Researcher: The target is a GrpB family protein from Protofrankia: MTRGPELIGGVEHRVIQVVDYDPAWPVRFQAERGRIEAALGSRARRVAHIGSTSVPGLAAKPIVDIQVSVPDLEDEPGYVAPLEAAGYRLRVWAAEHRMVRTPDLAVHVHICPVDR

The starting antibody Fv, numbered sequentially along each chain: VH: QVQLVQSGAEVKKPGASVKVSCKASGYTNTSGIISWVRQAPGQGIEWMGWIGVGYSRKNYAQKVQGRVTMTTDRSTSTAYMDLRSLRSDDTAVYYCARRPSVERDPSGRPKYTEVWGQGTTVTVSS VL: DVVMTQSPLSLPVTLGQPASISCRSSQSLLKSSGTNLLNWFQQRPGQSPRRLIYKASNRDSGVPDRFSGSGSGTDFTLKISRVEAEDVGFYYCMQTLQRPVTFGGGTKVEIK

A model of the two together, with the target as the first chain:
């Protein structure tokens, strides 16, 4: 039995509504991918656009979700520190997952371990 | 050679505060984690918490939550642990330990190294 | 909290002979990735702790080959293949999977 996720900065109360598909979402993903790859180098083993904003034509909450696979999730300084230097802020801590996001709250970067 | 040098022994009365320092030498200025533990006389090791170096993360043990503040100063390569509202059961040797992010040995393989300070004795007595 | 139970609490050993220390956790320390978040520490008399093993089986830098870690899930073992006089002291297991970080109660290794 593990604790649930820790929310860095505590509970937030935001109203985020589903909107029509925005073709700028994949453009935002590509920009953030470049930033993530520059910050992490070879530690960014997989960087993928996920979630509803990654499906062309699908109405979604306007949050670009990105999955990043790293070699060692327990080496937080190895990926959180360079991501913070690149402008991301750590928001979620969980045993198998971290999440950093952009200050405008429009991009969530989910950091997961690579499979063995 | 990486070394952690801690501040000297402290004798305090109940209700006071103590601030233990932990200065690193021999590092390139890399990101990492500073952990703090303590060991009461004749007892095992108790984790107090940790603080990130080069990023904003920190975590405190529940038992000391609300009484402890951990900070770092990158310009002096020093970490601090400030424990407030001291009680007699806070009497212990306090240790800092540091792990850099990832180092590579000469063959290019990743290497994880953890270094410990010499300990700081804090005695709380009336 | 994850309870870490070590046995034996005291381990008298003969120089040159093997020694084995057991650590059991109240919950599995095995991540879905297959990694066990279990460390072993040595504390020689009058000294600060020193990490020997991380992630159950990886030796830290500068740790002699005679130390090895094994096990998975809830049961872990630290072995010393040939005990030397400098191996006297306390040995602790520690888990980092869940907060708070918790240590075993320690095993005192001493020469017979």
């Amino acid at each position: 039995m593990t604790r649930g996720p820790e929310l860095i900065g505590g509970v937030e109360h935001r109203v985020i509504q589903v909107v029509d598909y925005d073709p700028a979402w994949p453009v935002r993903f590509q920009a953030e991918r470049g930033r993530i790859e520059a910050a992490l180098g070879s530690r960014a083993r997989r960087v993928a656009h996920i979630g509803s904003t990654s499906v062309p034509g699908l109405a979604a909450k306007p949050i670009v979700d990105i999955q990043v696979s790293v070699p060692d999730l327990e080496d937080e300084p190895g990926y959180v520190a360079p991501l913070e230097a690149a402008g991301y802020r750590l928001r979620v801590w969980a045993a198998e997952h971290r999440m950093v996001r952009t200050p405008d709250l429009a991009v969530h970067v989910h950091i997961c371990p690579v499979d063995r | 050679q990486v070394q952690l040098v801690q501040s000297g022994a402290e004798v305090k009365k109940p209700g006071a505060s103590v601030k233990v320092s932990c200065k690193a030498s021999g590092y390139t200025n890399t990101s990492g984690i500073i952990s703090w533990v303590r060991q009461a006389p004749g007892q095992g090791i108790e984790w107090m918490g940790w603080i990130g170096v080069g990023y904003s993360r920190k975590n405190y043990a529940q038992k000391v939550q609300g009484r402890v503040t951990m900070t770092t100063d990158r310009s002096t390569s020093t970490a601090y642990m400030d424990l407030r509202s001291l009680r007699s059961d806070d009497t212990a040797v306090y240790y800092c330990a540091r792990r850099p992010s990832v180092e590579r040995d000469p063959s290019g393989r990743p290497k994880y190294t953890e270094v410990w300070g010499q300990g700081t004795t804090v005695t709380v007595s009336s | 909290d994850v309870v870490m139970t070590q046995s034996p609490l005291s381990l008298p050993v003969t120089l040159g002979q093997p020694a084995s220390i057991s650590c059991r956790s109240s919950q599995s320390l095995l991540k879905s990735s297959g990694t066990n978040l279990l460390n072993w520490f040595q504390q020689r008399p009058g000294q600060s702790p020193r990490r020997l093993i991380y992630k159950a089986s990886n030796r830290d830098s500068g740790v002699p080959d005679r130390f090895s870690g094994s096990g998975s899930g809830t049961d872990f073992t630290l072995k010393i293949s040939r005990v030397e006089a400098e191996d006297v002291g306390f040995y602790y297991c520690m888990q980092t999977l869940q907060r708070p970080v918790t240590f075993g109660g320690g095993t005192k290794v001493e020469i017979k």

Modeller: All structures and outcomes here are computed rather than measured, so real binding may differ.

Researcher: What does light-chain L97M do? That CDR-L3 leucine only grazes target W93.

Modeller: The prediction is essentially unchanged. Methionine finds no lasting contact, so this position probably contributes little. The starting design remains the incumbent.

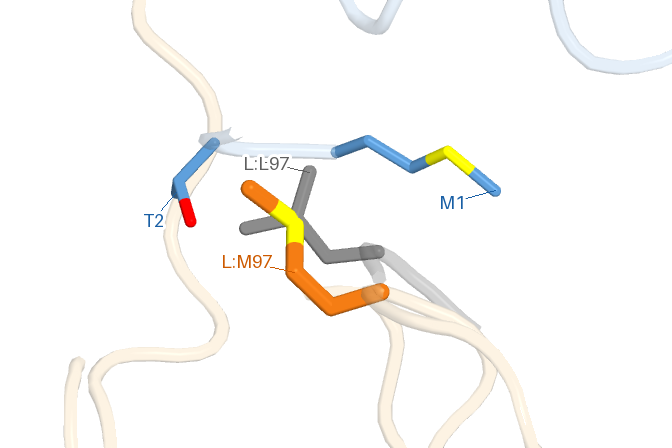
Light-chain L97M beside target M1 and T2, with the old side chain gray, the new one orange and target residues blue. Throughout, dashed lines are the polar contacts of just the one model drawn; the discussion ignores those that don't recur across predictions.

Researcher: And light-chain Q98N, next door? The glutamine brushes target T2 and R3.

Modeller: It is computed to be neutral and is not kept. The shorter amide still skims target R3, trading one marginal contact for another.

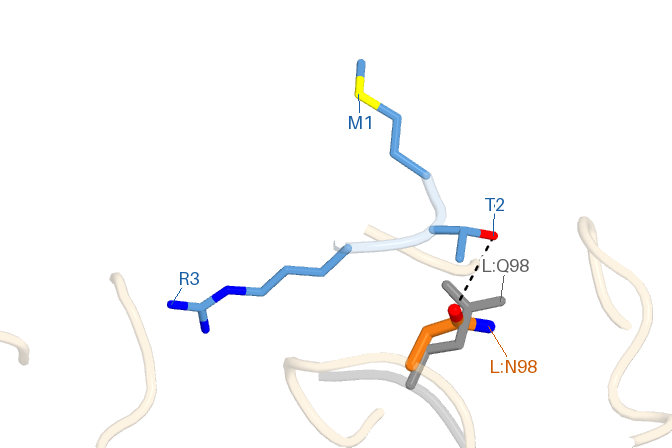
Light-chain Q98N with target M1, T2 and R3.

Researcher: Heavy-chain N59, in CDR-H2, has no steady hold on the target. What about N59K?

Modeller: That is a predicted loss, and the complex has no reliable placement. Lysine might seem suited to nearby target E6, but heavy-chain R57 and light-chain R99 already pair with it. Another positive charge may crowd them.

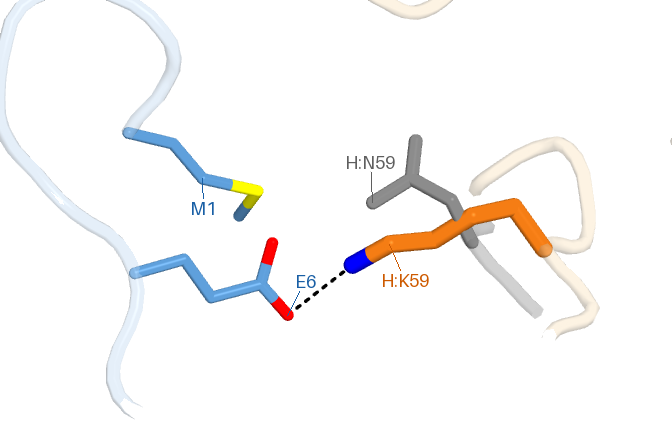
Heavy-chain N59K with target M1 and E6.

Researcher: Light-chain R99, in CDR-L3, forms that salt bridge with target E6 and rests against W93. How does R99L fare?

Modeller: It brings a large predicted gain and becomes the incumbent. Leucine gives up the bridge but stays against target W93. Heavy-chain R57 also shifts, leaving target L90 and approaching target R98. A compact nonpolar side chain may suit the tryptophan better, and removing an arginine may ease a crowded positive patch.

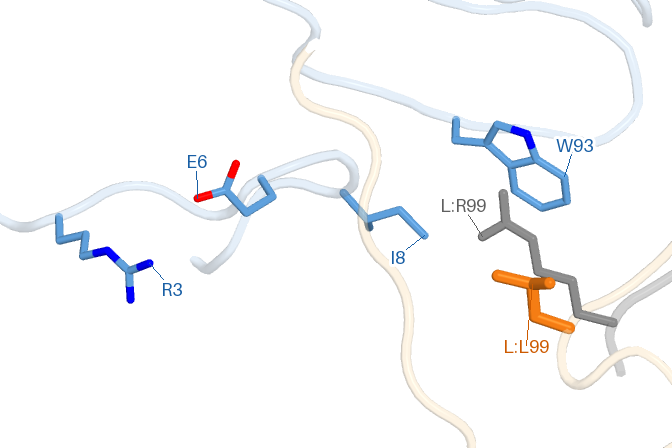
Light-chain R99L with target R3, E6, I8 and W93.

Researcher: What happens with heavy-chain G52N? This CDR-H2 glycine makes no regular contact.

Modeller: The swap is computed to be strongly unfavorable, leaving the binding mode uncertain. Contacts don't explain it. The loop may need glycine's small size or backbone freedom.

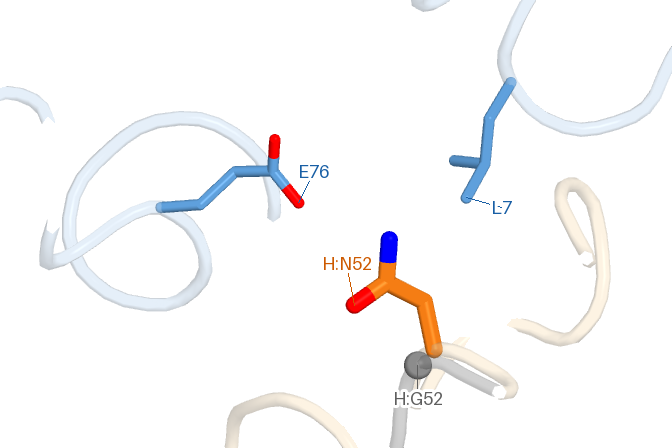
Heavy-chain G52N overlaid on the incumbent's pose, with target L7 and E76.

Researcher: Heavy-chain R57, also in CDR-H2, now bridges to target E76 and lies against W93, close to the like-charged target R98. What about R57T?

Modeller: A large predicted loss follows, with no dependable pose. Threonine would remove any repulsion from target R98, but the salt bridge and packing apparently matter more.

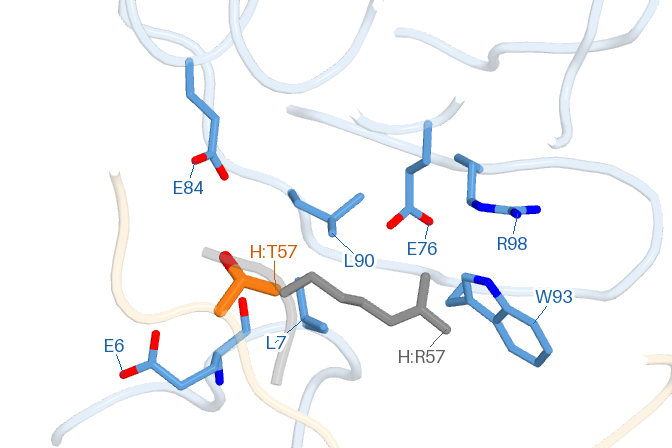
Heavy-chain R57T overlaid on the incumbent's pose, with target E6, E76, W93 and R98.

Researcher: And heavy-chain R57N, putting an amide in place of those same contacts?

Modeller: That too is computed to be highly unfavorable, and the placement is unresolved. Asparagine can hydrogen bond, but like threonine it is short and uncharged. The site seems to need reach, positive charge or both.

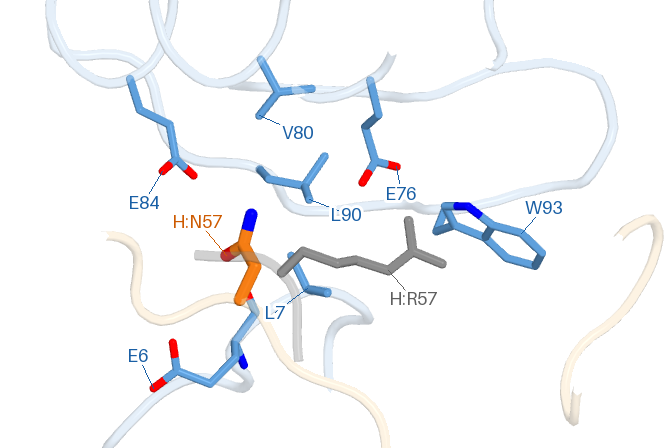
Heavy-chain R57N overlaid on the incumbent's pose, with target E6, E76 and W93.

Researcher: Light-chain K31, in CDR-L1, pairs with target E74, hydrogen bonds to the A95 backbone and touches E96. What does K31T do?

Modeller: The prediction hardly moves, so lysine stays. Threonine keeps only the contact with target E96. Meanwhile heavy-chain R99 gains a hydrogen bond to the target E74 backbone, and light-chain S33 and L99 meet target P113 and E6, respectively. These may compensate, or the salt bridge may be worth little.

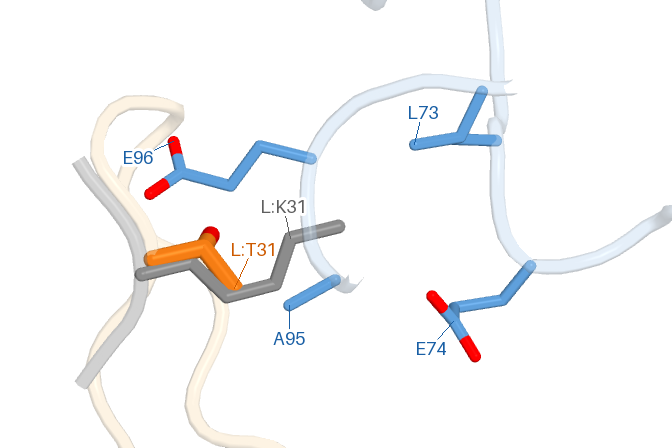
Light-chain K31T with target L73, E74, A95 and E96.

Researcher: Heavy-chain S56, in CDR-H2, hydrogen bonds to target E84 through both backbone and side chain. How about S56R?

Modeller: The predicted loss is large, and no convincing complex emerges. Arginine complements glutamate in charge, but probably cannot fit where serine holds it so closely.

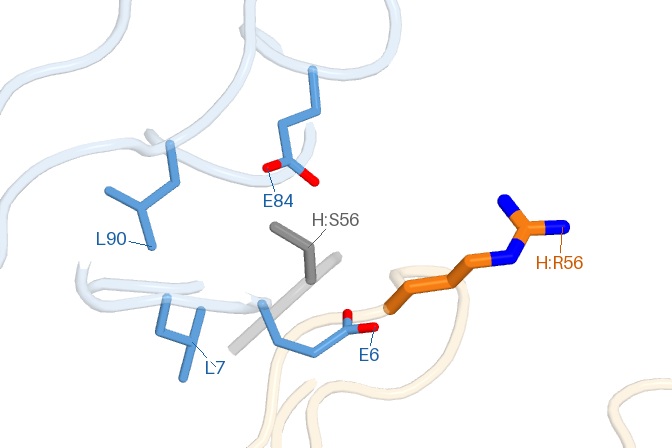
Heavy-chain S56R overlaid on the incumbent's pose, with target E6, L7, E84 and L90.

Researcher: What if that serine facing target E84 takes a neutral replacement, heavy-chain S56Q?

Modeller: Glutamine is also computed to be very unfavorable, with no settled pose. Since charged and neutral long side chains both lose, serine's size and short hydrogen-bonding reach are the likely requirement.

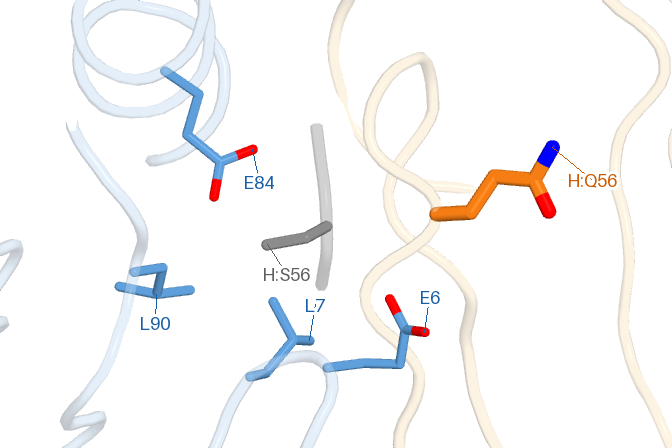
Heavy-chain S56Q overlaid on the incumbent's pose, with target E6, L7, E84 and L90.

Researcher: Heavy-chain S101, in CDR-H3, sits against target P77. What comes of S101P?

Modeller: It gives a predicted gain and joins R99L in the incumbent. Proline keeps the contact with target P77, and heavy-chain V102 gains a backbone hydrogen bond to target R43. Heavy-chain R104 does approach the like-charged target R45, and light-chain K55 loses its packing with target E74. The ring may stiffen the loop in a useful shape while offering a nonpolar face.

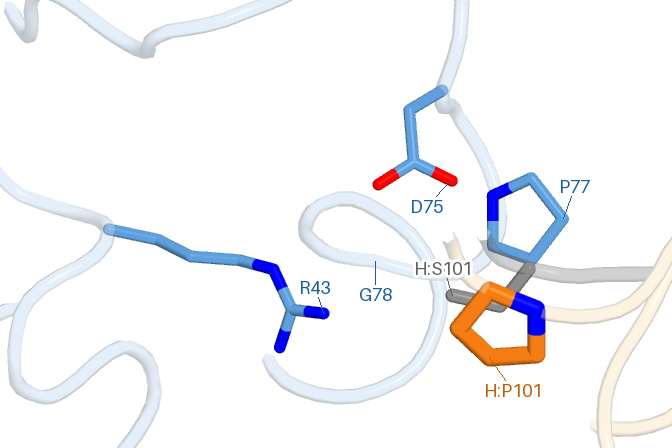
Heavy-chain S101P with target R43, D75, P77 and G78.

Researcher: In this incumbent, heavy-chain R57 bridges to both target E6 and E76, still beside W93 and R98. How does R57T fare here?

Modeller: It is a large predicted loss again, without a trustworthy pose. The altered CDR-H3 apparently cannot make up for losing both bridges.

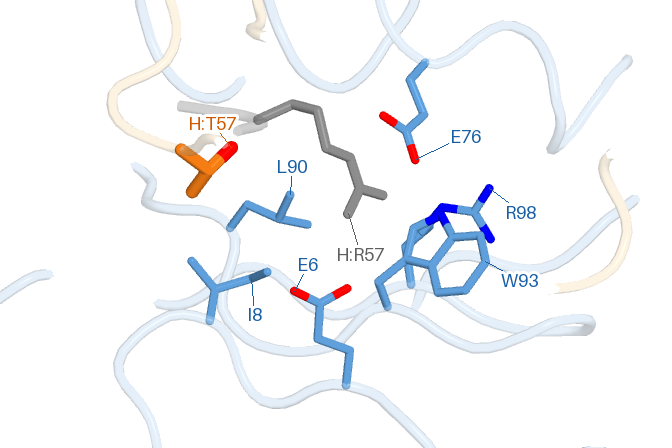
Heavy-chain R57T overlaid on the incumbent's pose, with target E6, E76, W93 and R98.

Researcher: Heavy-chain S31, in CDR-H1, just reaches target A81. What about S31N?

Modeller: This swap is computed to be favorable and is carried forward. Asparagine packs properly against target A81. Its extra bulk probably closes a small gap along that helix, as no new hydrogen bond appears.

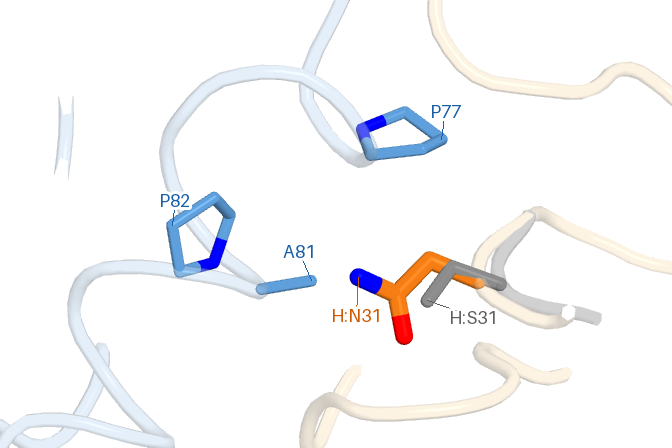
Heavy-chain S31N with target P77, A81 and P82.

Researcher: With that in place, what does heavy-chain R57T do? The arginine's contacts are the same.

Modeller: Once more the predicted loss is large and the placement uncertain. The same result in three backgrounds suggests that this arginine is an anchor.

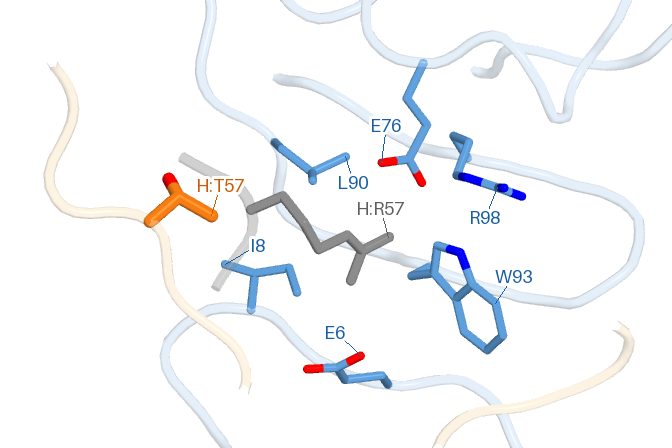
Heavy-chain R57T overlaid on the incumbent's pose, with target E6, E76, W93 and R98.

Researcher: Heavy-chain Y55, in CDR-H2, hydrogen bonds to target E76 and lies across E76, P77, V80, A81 and E84. And Y55S?

Modeller: It is computed to be sharply unfavorable, with no clear binding mode. Serine retains a hydroxyl, but likely can neither reach target E76 nor cover the helix as the aromatic ring does.

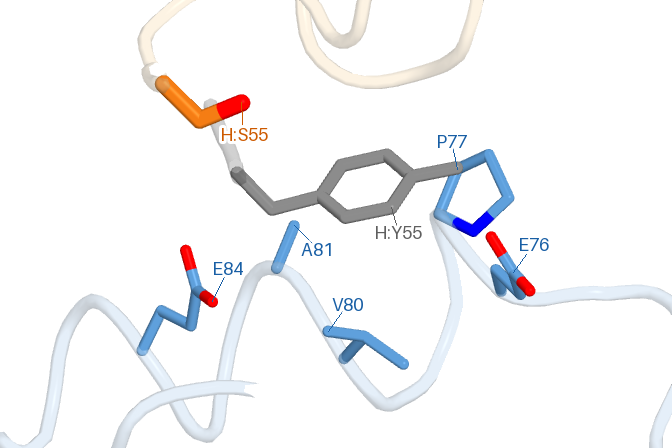
Heavy-chain Y55S overlaid on the incumbent's pose, with target E76, P77, V80, A81 and E84.

Researcher: Light-chain Q98 now skims target M1 and T2. What does Q98N do in this round?

Modeller: There is no appreciable predicted change, so glutamine stays. Asparagine grazes target T2 and R3, while heavy-chain P101 loses contact with target G78. Neither amide seems to grip the target's N-terminus.

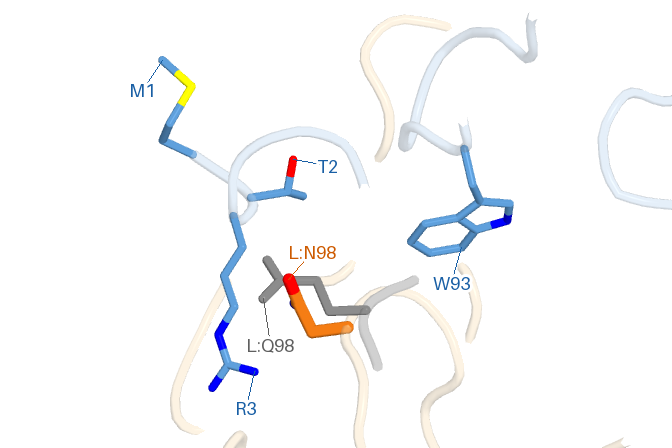
Light-chain Q98N with target M1, T2, R3 and W93.

Researcher: Which design is best overall?

Modeller: The one combining light-chain R99L with heavy-chain S101P+S31N, a large predicted gain over the start with a confidently modelled interface: VH: QVQLVQSGAEVKKPGASVKVSCKASGYTNTNGIISWVRQAPGQGIEWMGWIGVGYSRKNYAQKVQGRVTMTTDRSTSTAYMDLRSLRSDDTAVYYCARRPPVERDPSGRPKYTEVWGQGTTVTVSS VL: DVVMTQSPLSLPVTLGQPASISCRSSQSLLKSSGTNLLNWFQQRPGQSPRRLIYKASNRDSGVPDRFSGSGSGTDFTLKISRVEAEDVGFYYCMQTLQLPVTFGGGTKVEIK

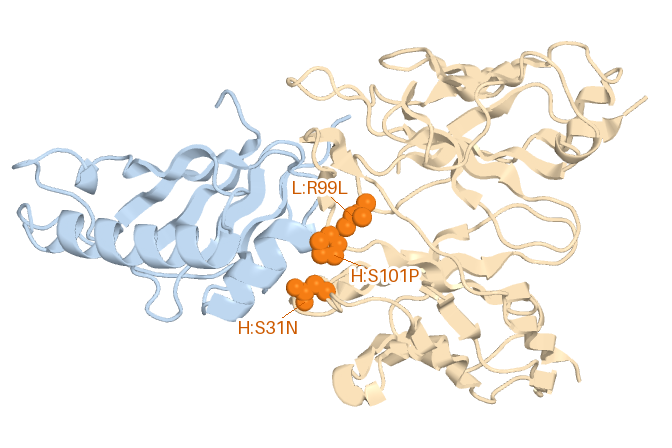
The whole final complex, with the target pale blue, the binder pale orange and side chains that differ from the start as orange spheres.

Researcher: What does this target want from a binder?

Modeller: The predictions favor an interface anchored by heavy-chain CDR-H2: aromatic Y55 across the target helix, small S56 hydrogen bonding to target E84, and long, positive R57 between target E6 and E76. Along the same helix they favor heavy-chain P101 against target P77 and G78, and heavy-chain N31 against target A81. At light-chain 99 they prefer leucine to arginine, although the final model shows only its backbone bonding to target R3, so packing on W93 may not explain the gain.

Light-chain S32 and K55 meet target E96 and D72, and heavy-chain Y112 also bonds to D72, but their importance is untested. Light-chain 31, 97 and 98 tolerate the swaps tried.

The predictions argue against enlarging heavy-chain G52 or S56, shortening Y55 or R57, or putting lysine at heavy-chain N59, which ends up hydrogen bonded to target E6. Acidic as this surface is, they favor positive charge only where it fits.